# Side-chain changes in a minibinder against an RTX toxin-activating lysine-acyltransferase

The target was an RTX toxin-activating lysine-acyltransferase from Enterobacterales, or possibly one domain of it. The site spanned its N-terminal helix, an exposed β-strand and neighbouring loops. All structures and binding effects described here were computed, and none was measured.

Target sequence: MSEWQQRILPSFELNQFCYYEDEHGHPIAFCNWAFLSEQNRDELLSGERELIHTDWRSGPHIFFPEMIAPFGHGREVARDLRRRVFLPWKGQKACTVRGKLDVQNNRCIRQVQWFFV

Starting binder, 92 residues: MKRKKKEELSDEAKAFILFFSSFKKIRRAKSYEEAEKIFDELIEVLKEQGINFDLDDIEDFFKEASEENEEFKEEFLLLLKLIEEYKKRKKQ

Modelled complex:
Amino acid sequence: MSEWQQRILPSFELNQFCYYEDEHGHPIAFCNWAFLSEQNRDELLSGERELIHTDWRSGPHIFFPEMIAPFGHGREVARDLRRRVFLPWKGQKACTVRGKLDVQNNRCIRQVQWFFV
Amino acid sequence: MKRKKKEELSDEAKAFILFFSSFKKIRRAKSYEEAEKIFDELIEVLKEQGINFDLDDIEDFFKEASEENEEFKEEFLLLLKLIEEYKKRKKQ
Repeated sequence: MSEWQQRILPSFELNQFCYYEDEHGHPIAFCNWAFLSEQNRDELLSGERELIHTDWRSGPHIFFPEMIAPFGHGREVARDLRRRVFLPWKGQKACTVRGKLDVQNNRCIRQVQWFFV
Repeated sequence: MKRKKKEELSDEAKAFILFFSSFKKIRRAKSYEEAEKIFDELIEVLKEQGINFDLDDIEDFFKEASEENEEFKEEFLLLLKLIEEYKKRKKQ
């Protein structure tokens, strides 16, 4: 089963995503989240394995597989997440994994980010 | 900015989301051949999931995006090349 089928499609089925358009109907941003057990979160953050469908509601820990806002709307998305989507979880810790391009070595470095919703 | 609910999520929106998600993988490809394999896999996922999409509409969107977003222009242009070459391969 492809990574796309494991990282994107479960969020559609579970309605654990936000998709945003501009005033003209053009797509501008997408993010999704899973609720992980501590073990599943630790395995995913370590890079030991990739996300699978059964992870998505395995526990209480918030993990964002995809956070995509390529047109400069990241602050607006973050505000909507905190003030509307995750208001019931206010103050809870969440995480994601970013790829950071290391230009000097021409490779991508995994970087875990922790933040509060 | 307008948030869309699950029931409002068209096949076109789903296709755009999947194309956006492939952006990071394609950007990190070490060769054009690797990028092409990633792109072809994305297309097969769309087909397997029954997500209807119009590759011409997707191409038009990324053309406009490449003109409007200088920061990611080269990445959008790479995606446009992949779309164009895919269409050539599939017309034969």

The binder had a short N-terminal strand and four helices. Each design was made from, and compared with, the current lead, initially the starting binder. All mutations were in the binder, and target residues are labelled as such.

## The helix 3 rim and the N-terminal strand

The first design carried E64→H in helix 3, where the glutamate had grazed target H26. Once this mutation was introduced, the predicted interaction strengthened, and the design became the current lead. H64 made no lasting target contact, so the contacts did not explain the gain.

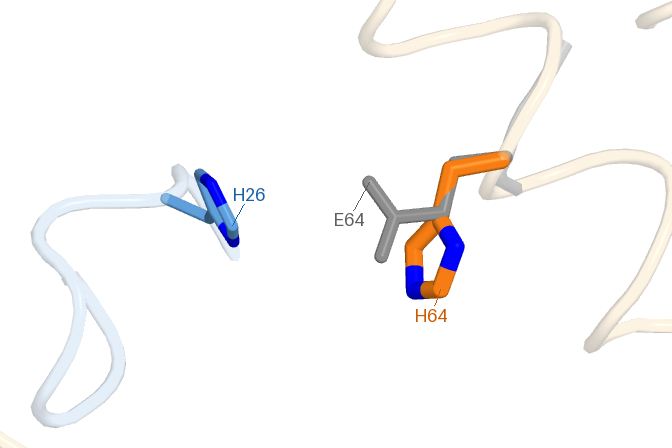
E64→H beside target H26, with the old side chain in gray, the new one in orange and target residues in blue. Throughout, dashed lines are the polar contacts of just the one model drawn; the text follows the consensus of the predictions, so the two can differ.

The next design combined K6→E, F20→W, K25→L and E41→R. K6 had hydrogen-bonded to the backbone of target E13, and F20 had rested on target P27, I68 and F71. K25 had formed a salt bridge with target E3, and E41 had touched target W4. Swapping in these residues gave a weaker predicted binder, which was set aside. Both the hydrogen bond and the salt bridge disappeared, R41 only skimmed target W4, and W20 exchanged target F71 for I28 and A29. Any of these changes could have contributed.

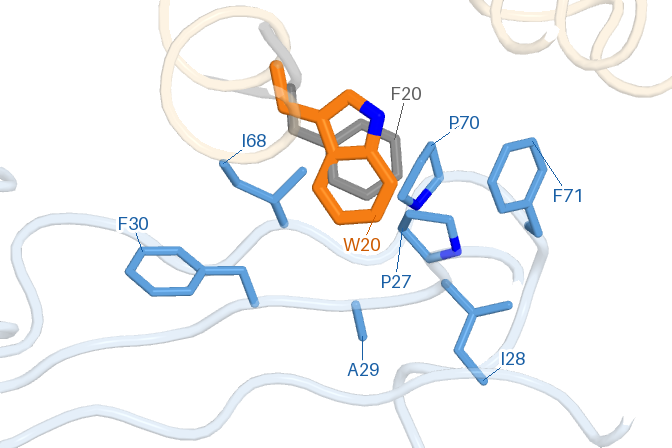
F20→W among target P27, I28, A29, F30, I68, P70 and F71.

M1→N was paired with A13→I. M1 had lain against target Y20, I28, E76 and V77, and A13 against target Y19. Put simply, the pair was predicted to make the binder stick less tightly, and it was dropped. I13 retained its contact, but N1 made only glancing ones, suggesting that a short polar side chain could not cover this largely hydrophobic patch.

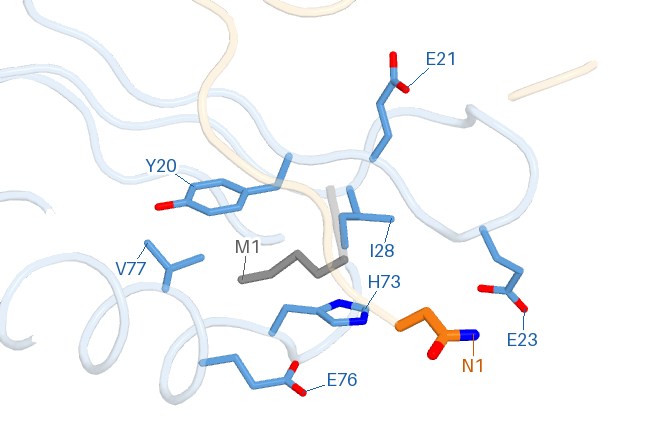
M1→N near target Y20, E21, E23, I28, H73, E76 and V77.

Another design carried K2→I, K6→Q and F20→D. K2 had shared a backbone hydrogen bond with target E21, while K6 and F20 sat as before. With these mutations, predicted engagement was severely impaired, and the current lead stood. I2 kept the backbone bond and Q6 bonded to the backbone of target F12, but D20 touched only target I68. Placing a carboxylate on a nonpolar surface was a plausible cost, although it was not tested alone.

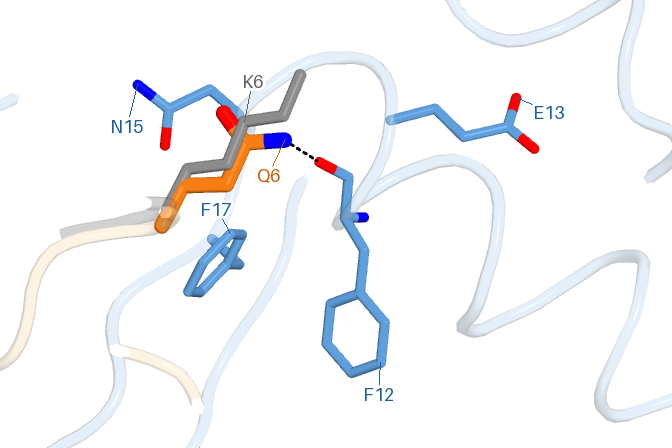
K6→Q beside target F12, E13, N15 and F17.

K6→Q was then combined with K4→P and F20→L. K4 had formed a backbone hydrogen bond with target Y19 and a salt bridge with target E21. Adding these three mutations was predicted to tighten binding, and all were carried forward. P4, lacking both an amide hydrogen and a charge, lost those bonds but still touched both residues. Q6 made only light contacts, L20 rested on target P27, and binder F23 reached target P70. The smaller leucine may have let helix 1 seat better.

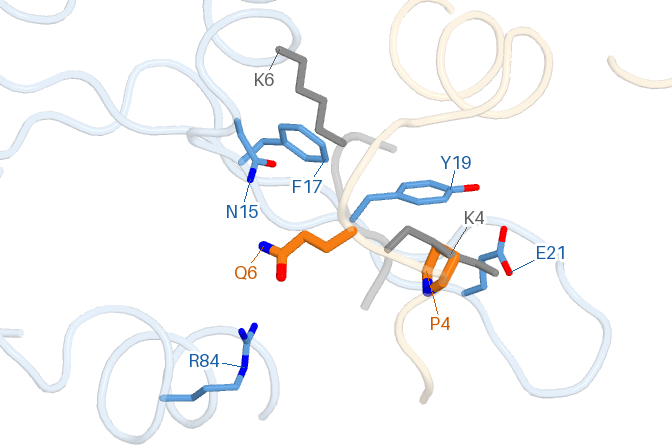
K6→Q and K4→P near target N15, F17, Y19, E21 and R84, with the old binder overlaid on the new pose.

K2→T came with K24→V. K2 had bonded to the backbone of target E21 and touched target D22 and E23, whereas K24 had no persistent partner. The model predicted impaired binding, and neither mutation was kept. T2 lost the backbone bond and V24 made no contact. A looser strand end was one possible cause, and valine's low helix propensity another.

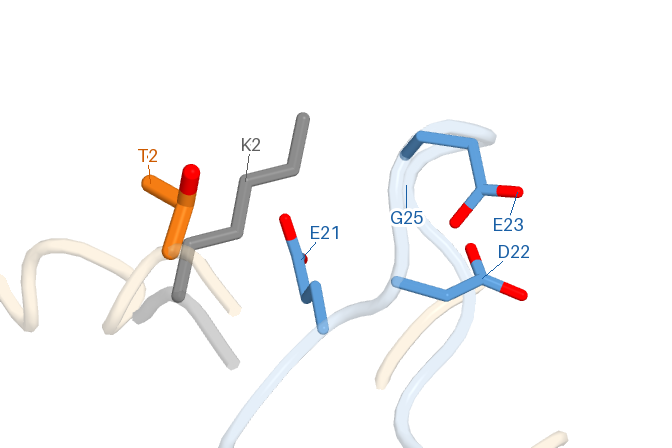
K2→T near target E21, D22, E23 and G25.

## Helix 1 and the loop preceding it

F16→L and K25→V altered helix 1, where F16 had touched target P27 and K25 had paired with target E3. Once both were introduced, the predicted interaction weakened, and the design was discarded. L16 still reached target P27, but V25 could not form the salt bridge. Binder R28 paired with target E3 instead, apparently without making up for the two changes.

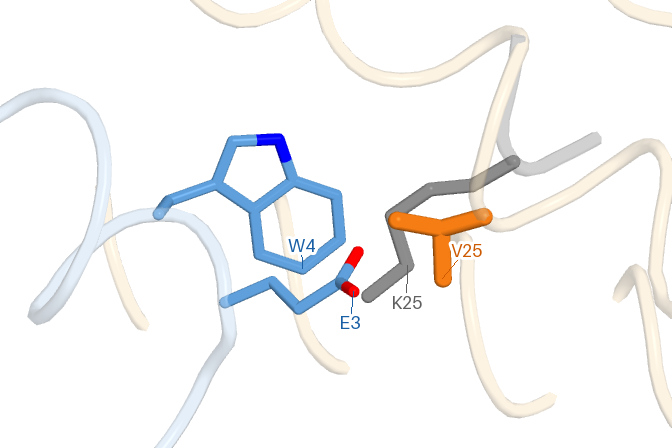
K25→V beside target E3 and W4.

The following design carried L9→P, L42→M, N69→H and K90→G. L9 had lain against target F12, F17 and Y19, and L42 against target W4. N69 had touched target F71 and bonded to the backbone of target P70, while K90 had no steady contact. Swapping in all four produced a stronger predicted binder, which became the current lead. P9 and M42 kept the same partners, H69 retained only target F71, and G90 made no contact. Binder K5 gained a backbone hydrogen bond with target Y19. Proline may have stiffened the loop in a shape that aided strand pairing.

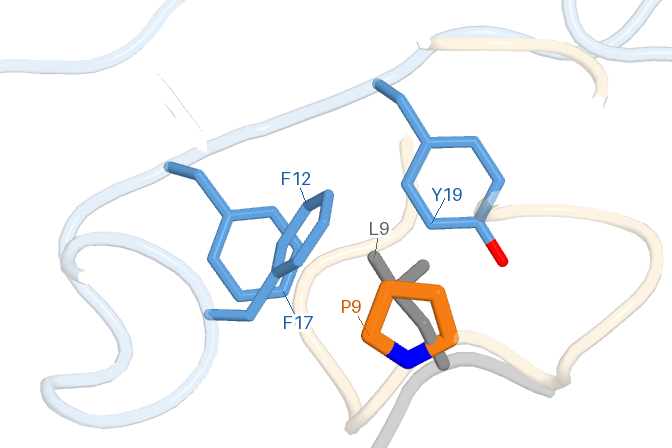
L9→P against target F12, F17 and Y19.

Q6→K, P9→L, S22→A and H69→N were tested together. In the current lead, Q6 hydrogen-bonded to target R84 and the backbone of target F17. P9 and H69 sat as just described, and S22 brushed target W4. Put simply, this binder was expected to stick less tightly, and it was not retained. Positions 9, 22 and 69 kept their partners, but K6 had none, and binder K5 lost its backbone bond. Lysine was probably a poor substitute for a neutral amide beside the positively charged target R84.

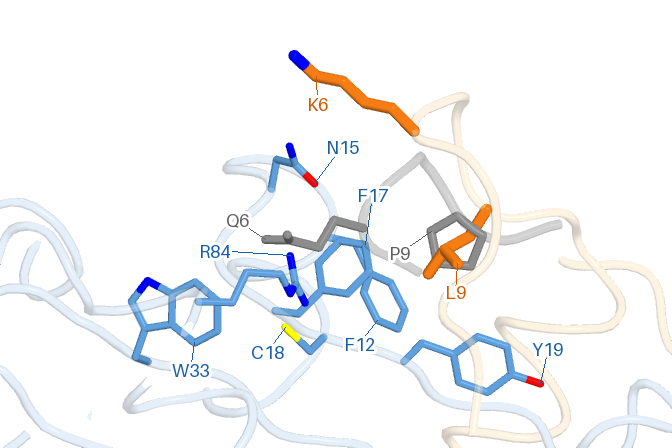
P9→L and Q6→K near target F12, N15, F17, C18, Y19, W33 and R84.

L20→F was examined alone, at a leucine that by then contacted target P27, I28 and F71. With phenylalanine restored, predicted engagement was greatly impaired, so leucine stayed. F20 lay against target I68 and P70 instead, and binder F16, I17 and F23 each lost a contact. The rigid ring seemed to disturb the seating of helix 1, consistent with a preference for a medium-sized aliphatic side chain.

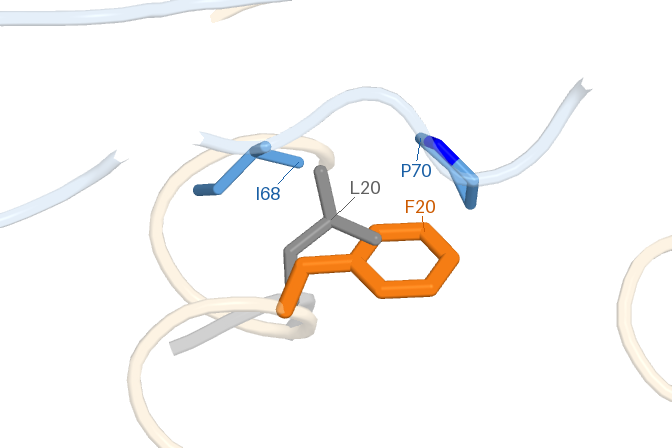
L20→F near target I68 and P70, with the old binder overlaid on the new pose.

## Contacts around the target's N-terminal helix

D40→N and Q49→E changed helix 2. D40 had no stable target contact, and Q49 had touched target L9. Adding the pair was predicted to make binding tighter, and this design became the current lead. N40 remained without a partner, while E49 kept its contact and hydrogen-bonded to target Q5, as did binder E48. Binder R27 also bonded to the backbone of target P70. Carboxylates accept hydrogen bonds well from a glutamine amide, which may explain the gain, although the two mutations were not separated.

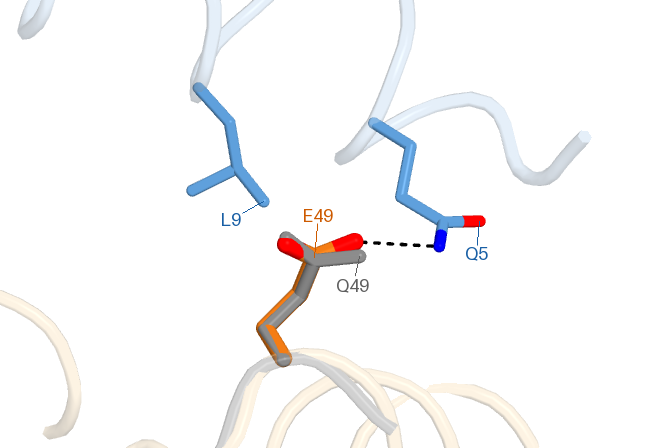
Q49→E beside target Q5 and L9.

P9→I was combined with V45→Y. P9 had sat against target F12, F17 and Y19, and V45 against target W4 and Q5. The model predicted severely impaired binding, and the design was rejected. No reliable bound arrangement emerged, so new contacts could not be assigned. Tyrosine may have crowded the target helix, or the loop may have lost its shape without proline.

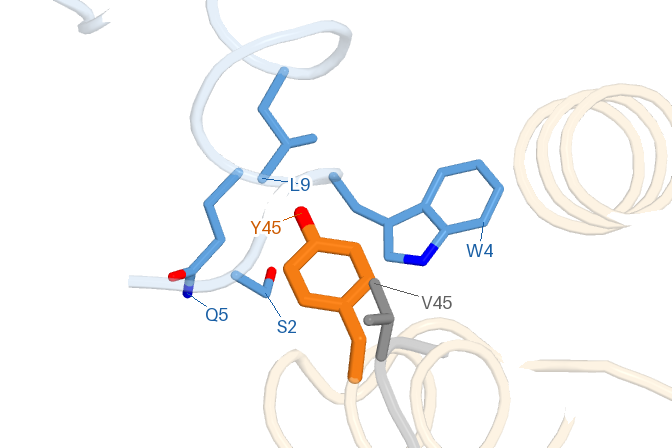
V45→Y near target S2, W4, Q5 and L9.

S22→A was next tested alone, at a serine that only grazed target W4. Once it was introduced, the predicted interaction persisted essentially unaltered, and the current lead was kept. A22 made the same light contact, suggesting that the hydroxyl contributed little.

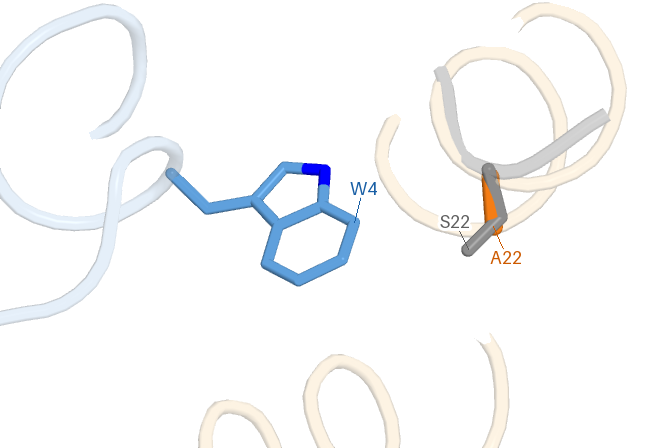
S22→A beside target W4.

## The strand and the flanking helical contacts

K2→I was also tested alone, at a lysine that by then only brushed target Y20 and E21. Swapping in isoleucine left an about equally good predicted binder, and it was not adopted. I2 contacted target Y20, I28, H73 and E76, so additional contacts at this end did not translate into a predicted gain.

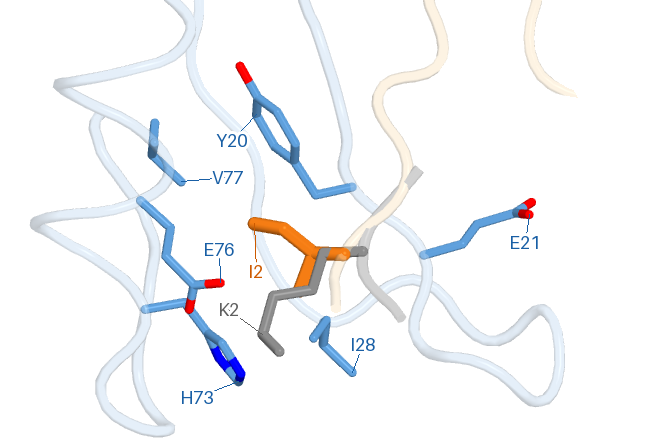
K2→I near target Y20, E21, I28, H73, E76 and V77.

A further design carried R3→I, Q6→F, F16→V and A65→I. R3 had skimmed target Y19, and Q6 had bonded to target F17 and R84. F16 had covered target H26 and P27, and A65 had touched target F71. Put simply, the binder was predicted to stick far less tightly, and the set was discarded. The pose shifted: I3 had no partner, F6 made only a backbone bond with target N15, V16 lost target H26, and I65 stayed on target F71. Binder K5 no longer paired with target Y19, so a disrupted strand was a likely contributor.

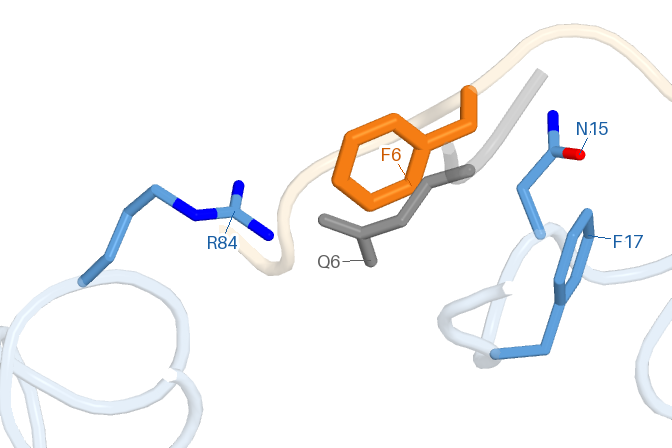
Q6→F near target N15, F17 and R84, with the old binder overlaid on the new pose.

R3→N, E7→Y, R27→Y and I38→W were introduced together. R3 and E7 had lightly touched the target strand, R27 had bonded to the backbone of target P70, and I38 had rested on target W4. With these mutations, predicted engagement was impaired, and none was kept. N3 and Y7 remained peripheral, Y27 had no partner, and W38 merely grazed target W4. Binder K24 and R28 also lost their bonds to the target backbone, suggesting that the larger rings did not compensate for lost polar contacts.

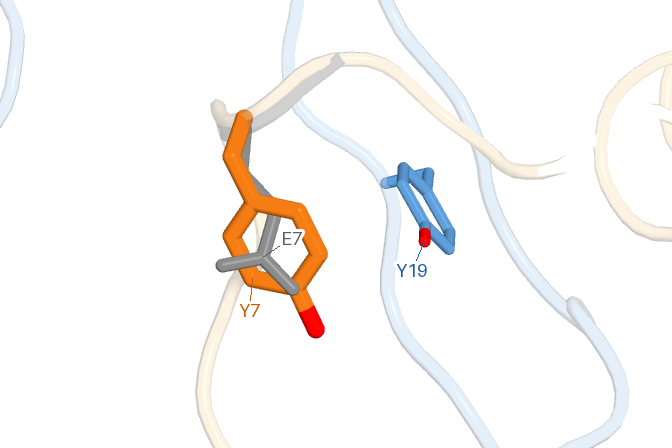
E7→Y beside target Y19.

K25→R, R28→V and F61→W formed another design. K25 had contacted target E3 and W4, R28 had bonded to the backbone of target G99, and F61 had touched target H26, I28 and F71. Adding these mutations was expected to weaken binding, and the current lead stood. R25 and W61 preserved their contacts, but V28 made none, and binder A65 lost target F71. The missing arginine hydrogen bond or the added bulk at position 61 could have been responsible.

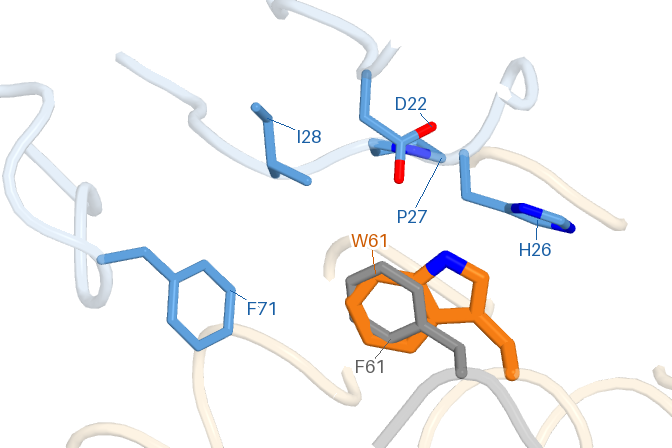
F61→W among target D22, H26, P27, I28 and F71.

## The assembled interface

The best design was the one that added D40→N and Q49→E. It also carried K4→P, K6→Q, L9→P, F20→L, L42→M, E64→H, N69→H and K90→G. Its predicted binding was far better than that of the starting binder, and its interface was modelled with confidence.

Final binder: MKRPKQEEPSDEAKAFILFLSSFKKIRRAKSYEEAEKIFNEMIEVLKEEGINFDLDDIEDFFKHASEEHEEFKEEFLLLLKLIEEYKKRGKQ

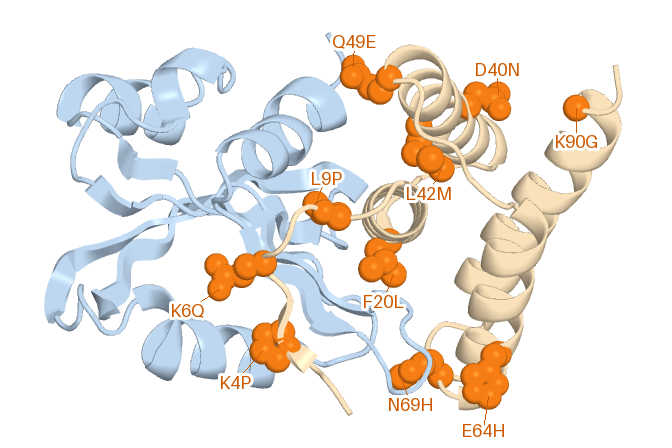
The whole final complex, with the target in pale blue, the binder in pale orange and side chains that differ from the start as orange spheres.

## What the target wanted from a binder

The predictions favored a binder strand paired with target Y19 through the backbone of K5, followed by a neutral amide at position 6 to bond with target F17 and R84. They favored compact hydrophobic residues, P9 and I17, against target F12 and Y19. Leucine at position 20, with F16 and F61 nearby, suited the surface formed by target H26, P27, I28 and F71. Binder L18, I38, M42 and V45 surrounded target W4.

At the edges, the favored design offered a positive charge at position 25 for target E3 and glutamates at 48 and 49 for target Q5. It also used long basic side chains at 24, 27 and 28 to reach the target backbone.

The clearest thing to avoid was phenylalanine in place of L20. Designs with tryptophan or aspartate there, large rings at 38 or 45, a replacement for P9 or Q6, or an uncharged residue at 25 also fared worse in the predictions, though only alongside other mutations. Isoleucine at position 2 and alanine at 22 were tolerated without predicted benefit.